User: The target is the lysozyme inhibitor LprI N-terminal domain-containing protein from Acinetobacter.

Target sequence: MKKAFVLIGLFISSHCFATYNQDFEKEYLRILDGSTEKLLKEHEFNESYKGQELSEAEWKEAKKIQCDGMKAEFAFYQLVTSRFDEFVAYQKQNNLEMVYDESRYIQEFTNLKKMMSDPENECN

Starting binder: MLEEKLKKAETFKDEKDKKIYLKLIEILADLIEAWEKENIDERYMQYIMFMFQRVEKRAKKKQQ

Co-folded model of the target and the binder:
Amino acid sequence: MKKAFVLIGLFISSHCFATYNQDFEKEYLRILDGSTEKLLKEHEFNESYKGQELSEAEWKEAKKIQCDGMKAEFAFYQLVTSRFDEFVAYQKQNNLEMVYDESRYIQEFTNLKKMMSDPENECN
Amino acid sequence: MLEEKLKKAETFKDEKDKKIYLKLIEILADLIEAWEKENIDERYMQYIMFMFQRVEKRAKKKQQ
Repeated sequence: MKKAFVLIGLFISSHCFATYNQDFEKEYLRILDGSTEKLLKEHEFNESYKGQELSEAEWKEAKKIQCDGMKAEFAFYQLVTSRFDEFVAYQKQNNLEMVYDESRYIQEFTNLKKMMSDPENECN
Repeated sequence: MLEEKLKKAETFKDEKDKKIYLKLIEILADLIEAWEKENIDERYMQYIMFMFQRVEKRAKKKQQ
């Protein structure tokens, strides 16, 4: 009986901890695709107006594009910091690099929250 | 690193994925230049790496 408990524990531990929730992957990929879209839109806008003074209307559009990019980045860091173990499992199972340790992801999210709460950013 | 990513982009069958990947390469090149001048937000260089991972995985799947 005790040998069977050890075998069951090892099997469960090895099998269960190697996976992530299916809705994490779906949400992560949706957020990444949204992040990519917003980054490309910001790049395109900046290239179109490079070296030019912006009108009042163009300045408002630039601000909205910038804010949309920050919101997308916020969603990314919010997901990966709140569900970090699932993020690690996803990256590991797919042979993808982590880039940071956990403390760095938390630091980046904290810095982003501070930046977005600044009245001068006007992203509310 | 940029040359390696450019070579990888040429292997993509899906033209939409290839266009997105090439645009990400442009952004990365701009970030590297800013970094060399000590004006870069390192956060963005590392953030963009996950976008590269996403597009590569999606494009590789479509080639099977």

The structures and binding effects discussed here, however plausible, are computed rather than measured.

What does Y47F/Q53E do to the binder?

Expert: It underperforms in silico, so the starting design remains the reference. Binder Phe47 still touches target Ser35, Glu73 and Phe76 but lacks the hydroxyl that bonded to Ser35. Binder Glu53 loses hydrogen bonds to target Gln91 and the Glu97 backbone. Either replacement could be responsible.

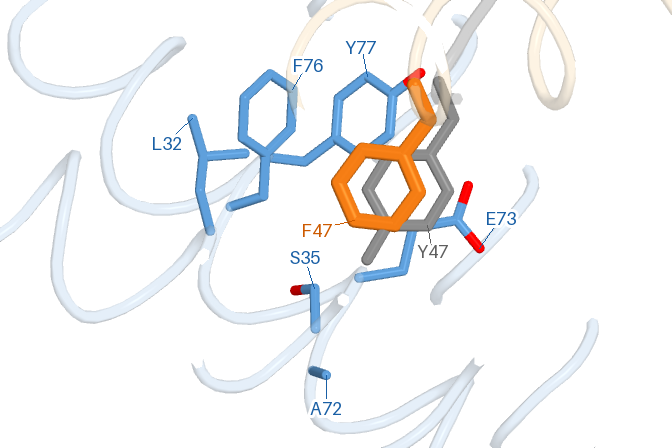
Y47F, with the old side chain gray, the new one orange, and target residues including Ser35, Glu73 and Phe76 blue. Here and below, any dashes link polar atoms that lie close in one sampled model; the text goes by what most predictions agree on, which may be fewer bonds.

User: What about Q46E/R58N?

Expert: Predicted binding is about the same, and the reference stays. Binder residue 46 switches its hydrogen bond from target Tyr100 to Tyr105. Binder Asn58 gives up arginine's salt bridge to target Asp33, which seems either dispensable or compensated.

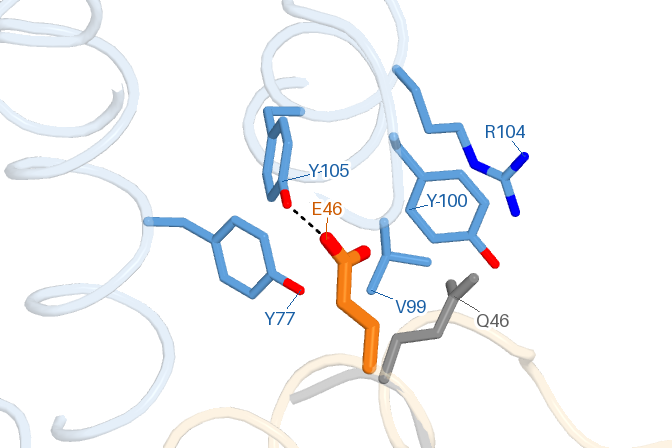
Q46E beside target Val99, Tyr100 and Tyr105.

User: And Q53M?

Expert: It ties with the reference in silico and is not kept. Methionine still rests against target Leu96 but drops glutamine's hydrogen bonds to Gln91 and Glu97, suggesting that these are not essential.

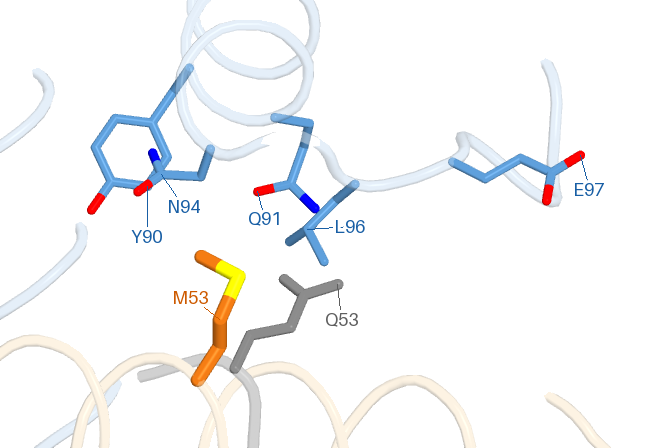
Q53M near target Gln91, Leu96 and Glu97.

User: How does E42D fare?

Expert: It is a better predicted binder and becomes the reference. In a binder loop, Glu42 only grazed target Tyr100, and the shorter aspartate has no lasting contact. Binder Arg43 shifts from target Glu108 to Met115, but the contacts do not clearly explain the gain.

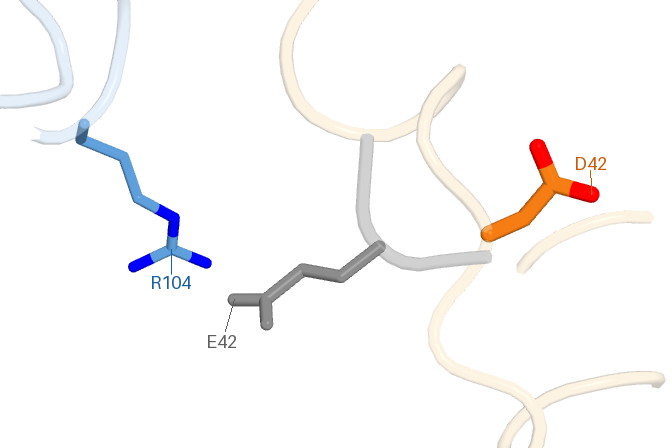
E42D with target Arg104.

User: What happens with Y47R?

Expert: The design underperforms badly in silico. Tyr47, on the binder's third helix, lay against target Ser35, Glu73 and Phe76, hydrogen bonding to Ser35 and the Glu73 backbone. Arginine gains a salt bridge to Glu73 but loses those bonds. Charge pairing apparently cannot replace a rigid ring carrying a hydroxyl.

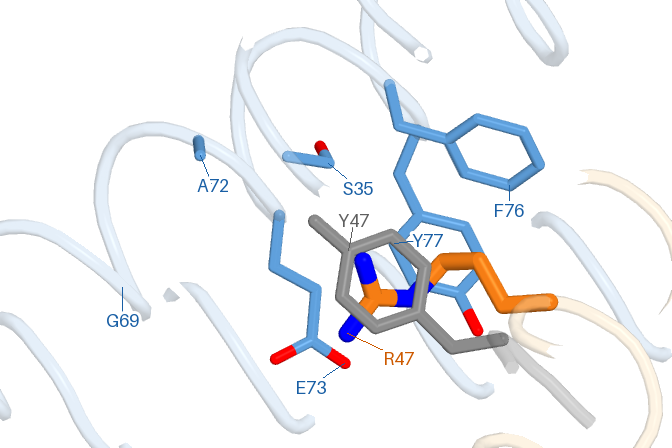
Y47R among target Ser35, Glu73 and Phe76.

User: What does L24A/F50L give?

Expert: A far poorer predicted binder. On the binder's second helix, Ala24 no longer reaches target Thr36 and Leu40. Binder Leu50 keeps target Leu32, Phe76 and Val99 but loses Phe87 and Tyr105. Both replacements probably reduce hydrophobic burial, and their effects cannot be separated.

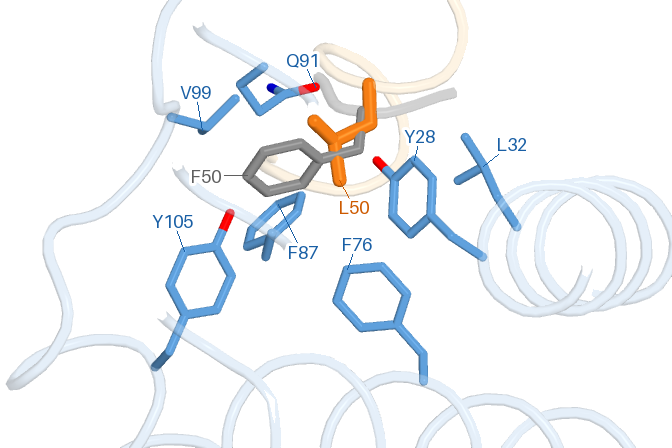
F50L amid target Leu32, Phe76, Phe87 and Tyr105.

User: How about M51L?

Expert: The prediction hardly moves, so the reference is unchanged. Binder Met51 touched target Ser35, Thr36 and Leu39, whereas leucine touches Leu32 and Ser35. This looks like an even exchange of nonpolar contact along the same target helix.

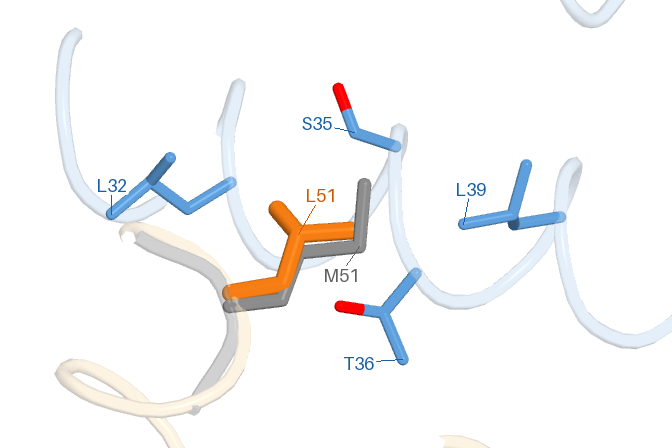
M51L against target Leu32, Ser35, Thr36 and Leu39.

User: And I27R/F50Y?

Expert: It underperforms by a wide margin in silico. Binder Arg27 trades isoleucine's contact with target Leu39 and His43 for a salt bridge to target Glu42. Binder Tyr50 hydrogen bonds to target Tyr105 but leaves Val99. Polar groups may be costly at either of these largely nonpolar sites.

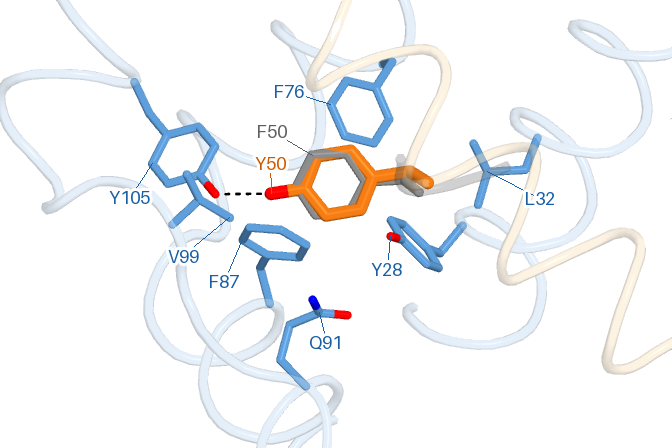
F50Y with target Phe76, Phe87, Val99 and Tyr105.

User: What comes of Q46V/M51Q?

Expert: This is a poorer predicted binder. Binder Val46 retains target Tyr100 but loses Tyr105, while binder Gln51 retains target Ser35 and Thr36 but loses Leu39. Leucine also lost Leu39 without penalty, so glutamine's polarity or valine's shorter reach is a likelier cause.

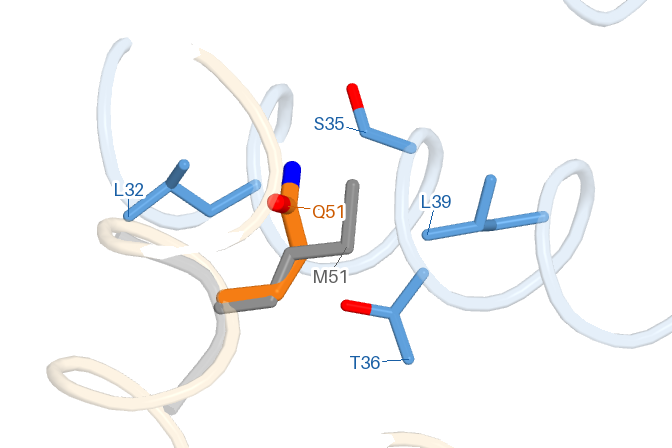
M51Q beside target Ser35, Thr36 and Leu39.

User: How does I27K/Y47M compare?

Expert: It falls far below the reference in silico. No reliable bound arrangement emerges, so the new contacts are unknown. Removing binder Ile27 from target Leu39 and His43, along with the binder's Tyr47 ring, may leave too little to seat the helices.

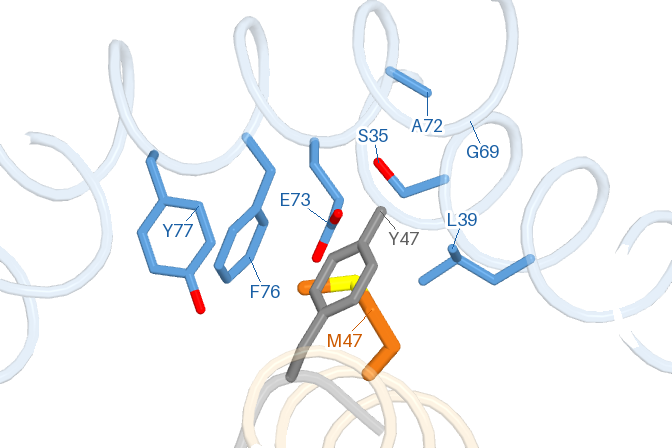
Y47M with target Ser35, Glu73 and Phe76.

User: What about Y44R/M51L?

Expert: It outperforms the reference in silico, and both replacements are carried forward with E42D. Binder Tyr44 lay against target Leu39 and Glu73, whereas Arg44 forms a salt bridge with target Glu42. Binder Leu51 again meets target Leu32 and Ser35. Since M51L alone was neutral, the gain probably comes from Y44R, by itself or together with the leucine.

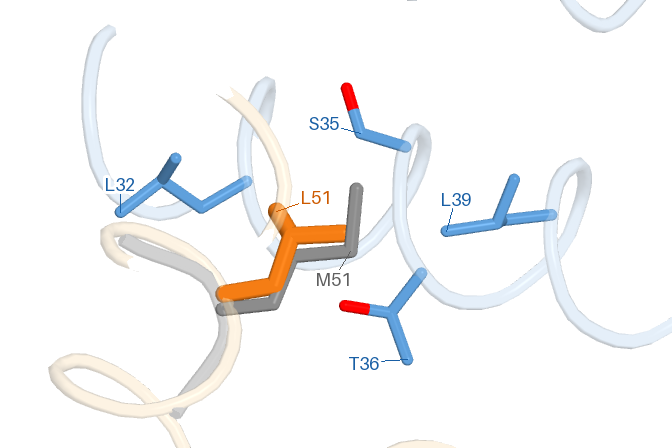
M51L alongside target Leu32, Ser35, Thr36 and Leu39.

User: What does R43E/Y47R do?

Expert: It makes a poorer predicted binder. Binder Glu43 loses arginine's salt bridge to target Glu73, hydrogen bonds to target Tyr77 and sits near the similarly charged Glu108. Binder Arg47 pairs with Glu73 instead but leaves target Ser35. Losing tyrosine is a plausible cause, though binder Arg44's salt bridge also disappears.

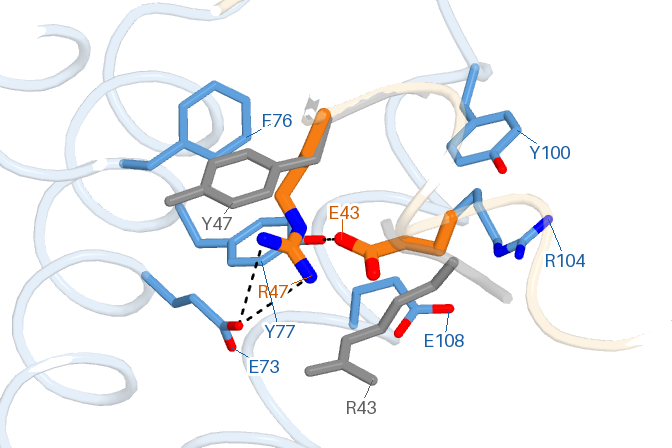
R43E/Y47R near target Glu73, Tyr77 and Glu108, with the old binder overlaid on the new pose.

User: And the trial with E26T/Q46M?

Expert: It comes out level in silico and is not adopted. Binder Thr26 only brushes target His43, where glutamate made a hydrogen bond. Binder Met46 stays against target Tyr100 and Tyr105 without bonding to Tyr77. A new salt bridge from binder Lys23 to target Glu44 may offset these losses.

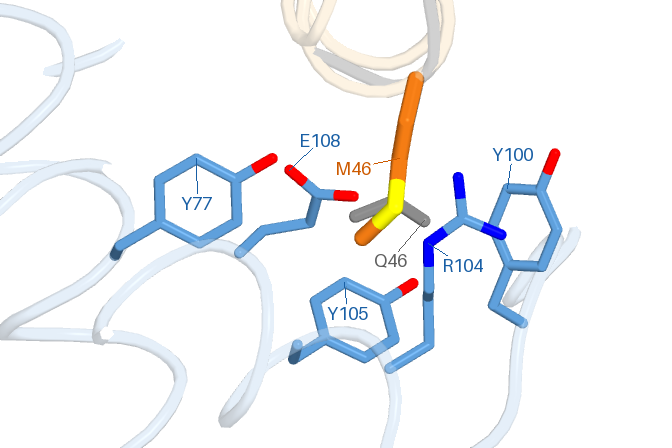
Q46M among target Tyr77, Tyr100 and Tyr105.

User: How does Y47R/R54H turn out?

Expert: It is a much poorer predicted binder. Binder Arg47 pairs with target Glu73 but loses Ser35 and Phe76. Binder His54 still touches target Leu29 and Leu32, with a hydrogen bond to Asp33 replacing the salt bridge. Earlier trials make Y47R the main suspect.

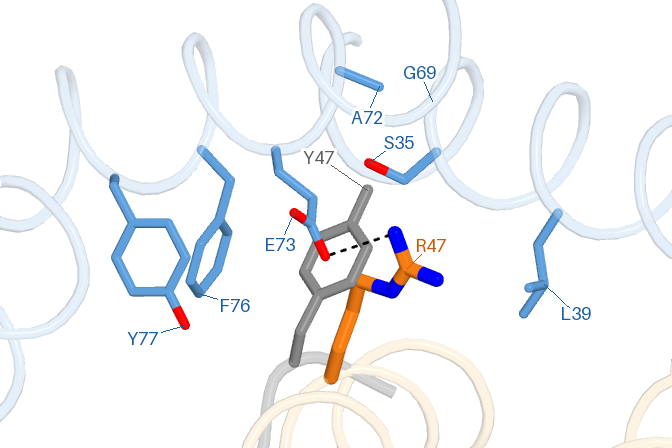
Y47R near target Ser35, Glu73 and Phe76.

User: What about R43E alone?

Expert: Predicted binding is essentially unchanged, and the reference stands. Glutamate still touches target Met115, but gives up the Glu73 salt bridge and lies near the negative charges of target Glu73 and Glu108. This tolerance points to Y47R as the liability in R43E/Y47R.

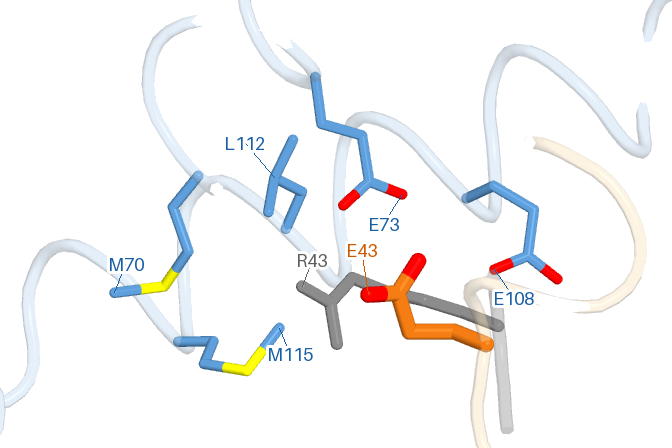
R43E beside target Glu73, Glu108 and Met115.

User: And R54H alone?

Expert: It roughly matches the reference in silico and is not retained. Histidine keeps target Leu32, loses Leu29 and hydrogen bonds to Asp33. Arginine's salt bridge there appears optional, which further implicates Y47R in Y47R/R54H.

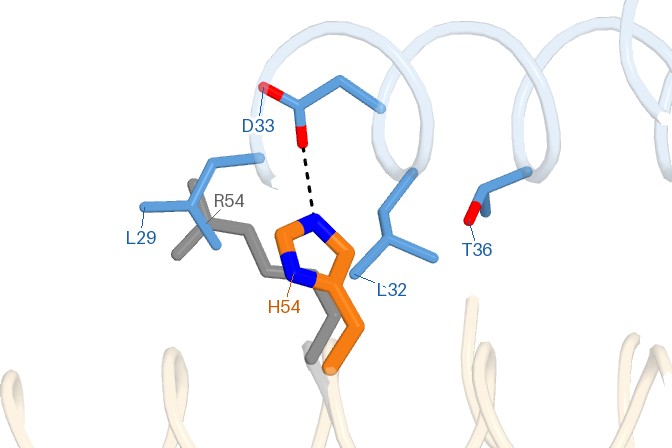
R54H with target Leu29, Leu32 and Asp33.

User: What is the effect of R43V/Q53E?

Expert: The pair underperforms in silico. Binder residue 43 moves from target Glu73 and Met115 to Tyr100, Arg104 and Glu108, and binder Arg44 loses its salt bridge. Binder Glu53 drops the bonds to target Gln91 and Glu97. Methionine lost those harmlessly, so a negative charge here may be unfavorable, though no trial isolates it.

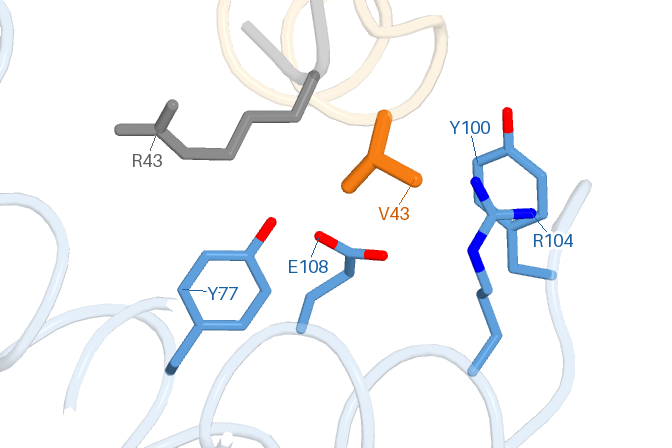
R43V near target Tyr100, Arg104 and Glu108, with the old binder overlaid on the new pose.

User: How does Y47R alone fare in the current reference?

Expert: It underperforms heavily in silico. Arginine forms its salt bridge with target Glu73 but loses tyrosine's contacts with Ser35 and Phe76. Binder Phe50 also loses target Tyr105, and binder Gln53 its bond to target Gln91, suggesting that the tyrosine helps position the helix.

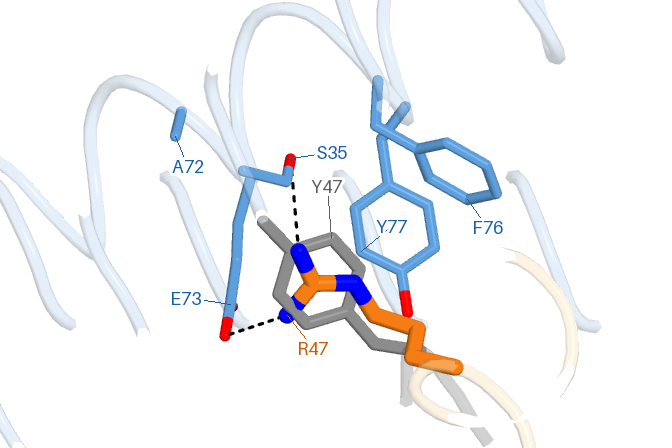
Y47R beside target Ser35, Glu73 and Phe76.

User: Which design is best overall?

Expert: The one carrying E42D/Y44R/M51L is a far better predicted binder than the start, with a confidently modelled interface.

Its sequence: MLEEKLKKAETFKDEKDKKIYLKLIEILADLIEAWEKENIDDRRMQYIMFLFQRVEKRAKKKQQ

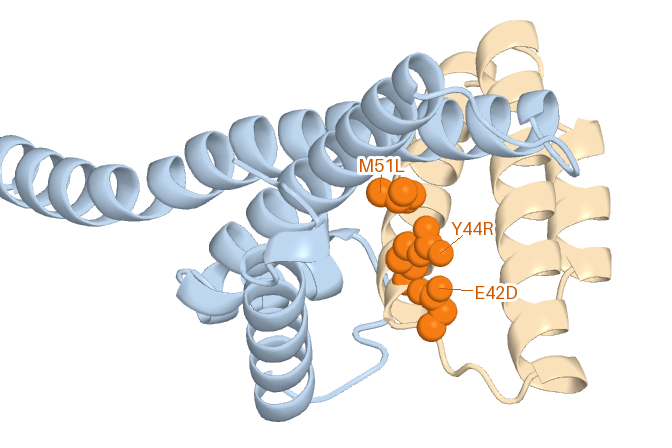
The whole final complex, with the target pale blue, the binder pale orange and the side chains that differ from the start as orange spheres.

User: What does this target want from a binder?

Expert: The predictions favor an aromatic center on the binder's third helix. The clearest case is Tyr47, with its ring against target Phe76 and a hydrogen bond to target Ser35. Paired replacements also suggest keeping binder Phe50 among the target's aromatic residues, and binder Ile27 against target Leu39 and His43. Binder position 51 accepts nonpolar leucine or methionine.

Around this center, the predictions favor aspartate at binder position 42 and, alongside Leu51, an arginine at 44 that reaches target Glu42. Binder positions 26, 43, 46, 53, 54 and 58 each tolerate at least one replacement, so a drawn hydrogen bond or salt bridge need not be an important one.

They argue most firmly against arginine at binder position 47, despite its salt bridge. More tentatively, they disfavor shrinking binder residues 24 and 50 together, adding polarity at 27, 50 or 51, and placing glutamate at 53.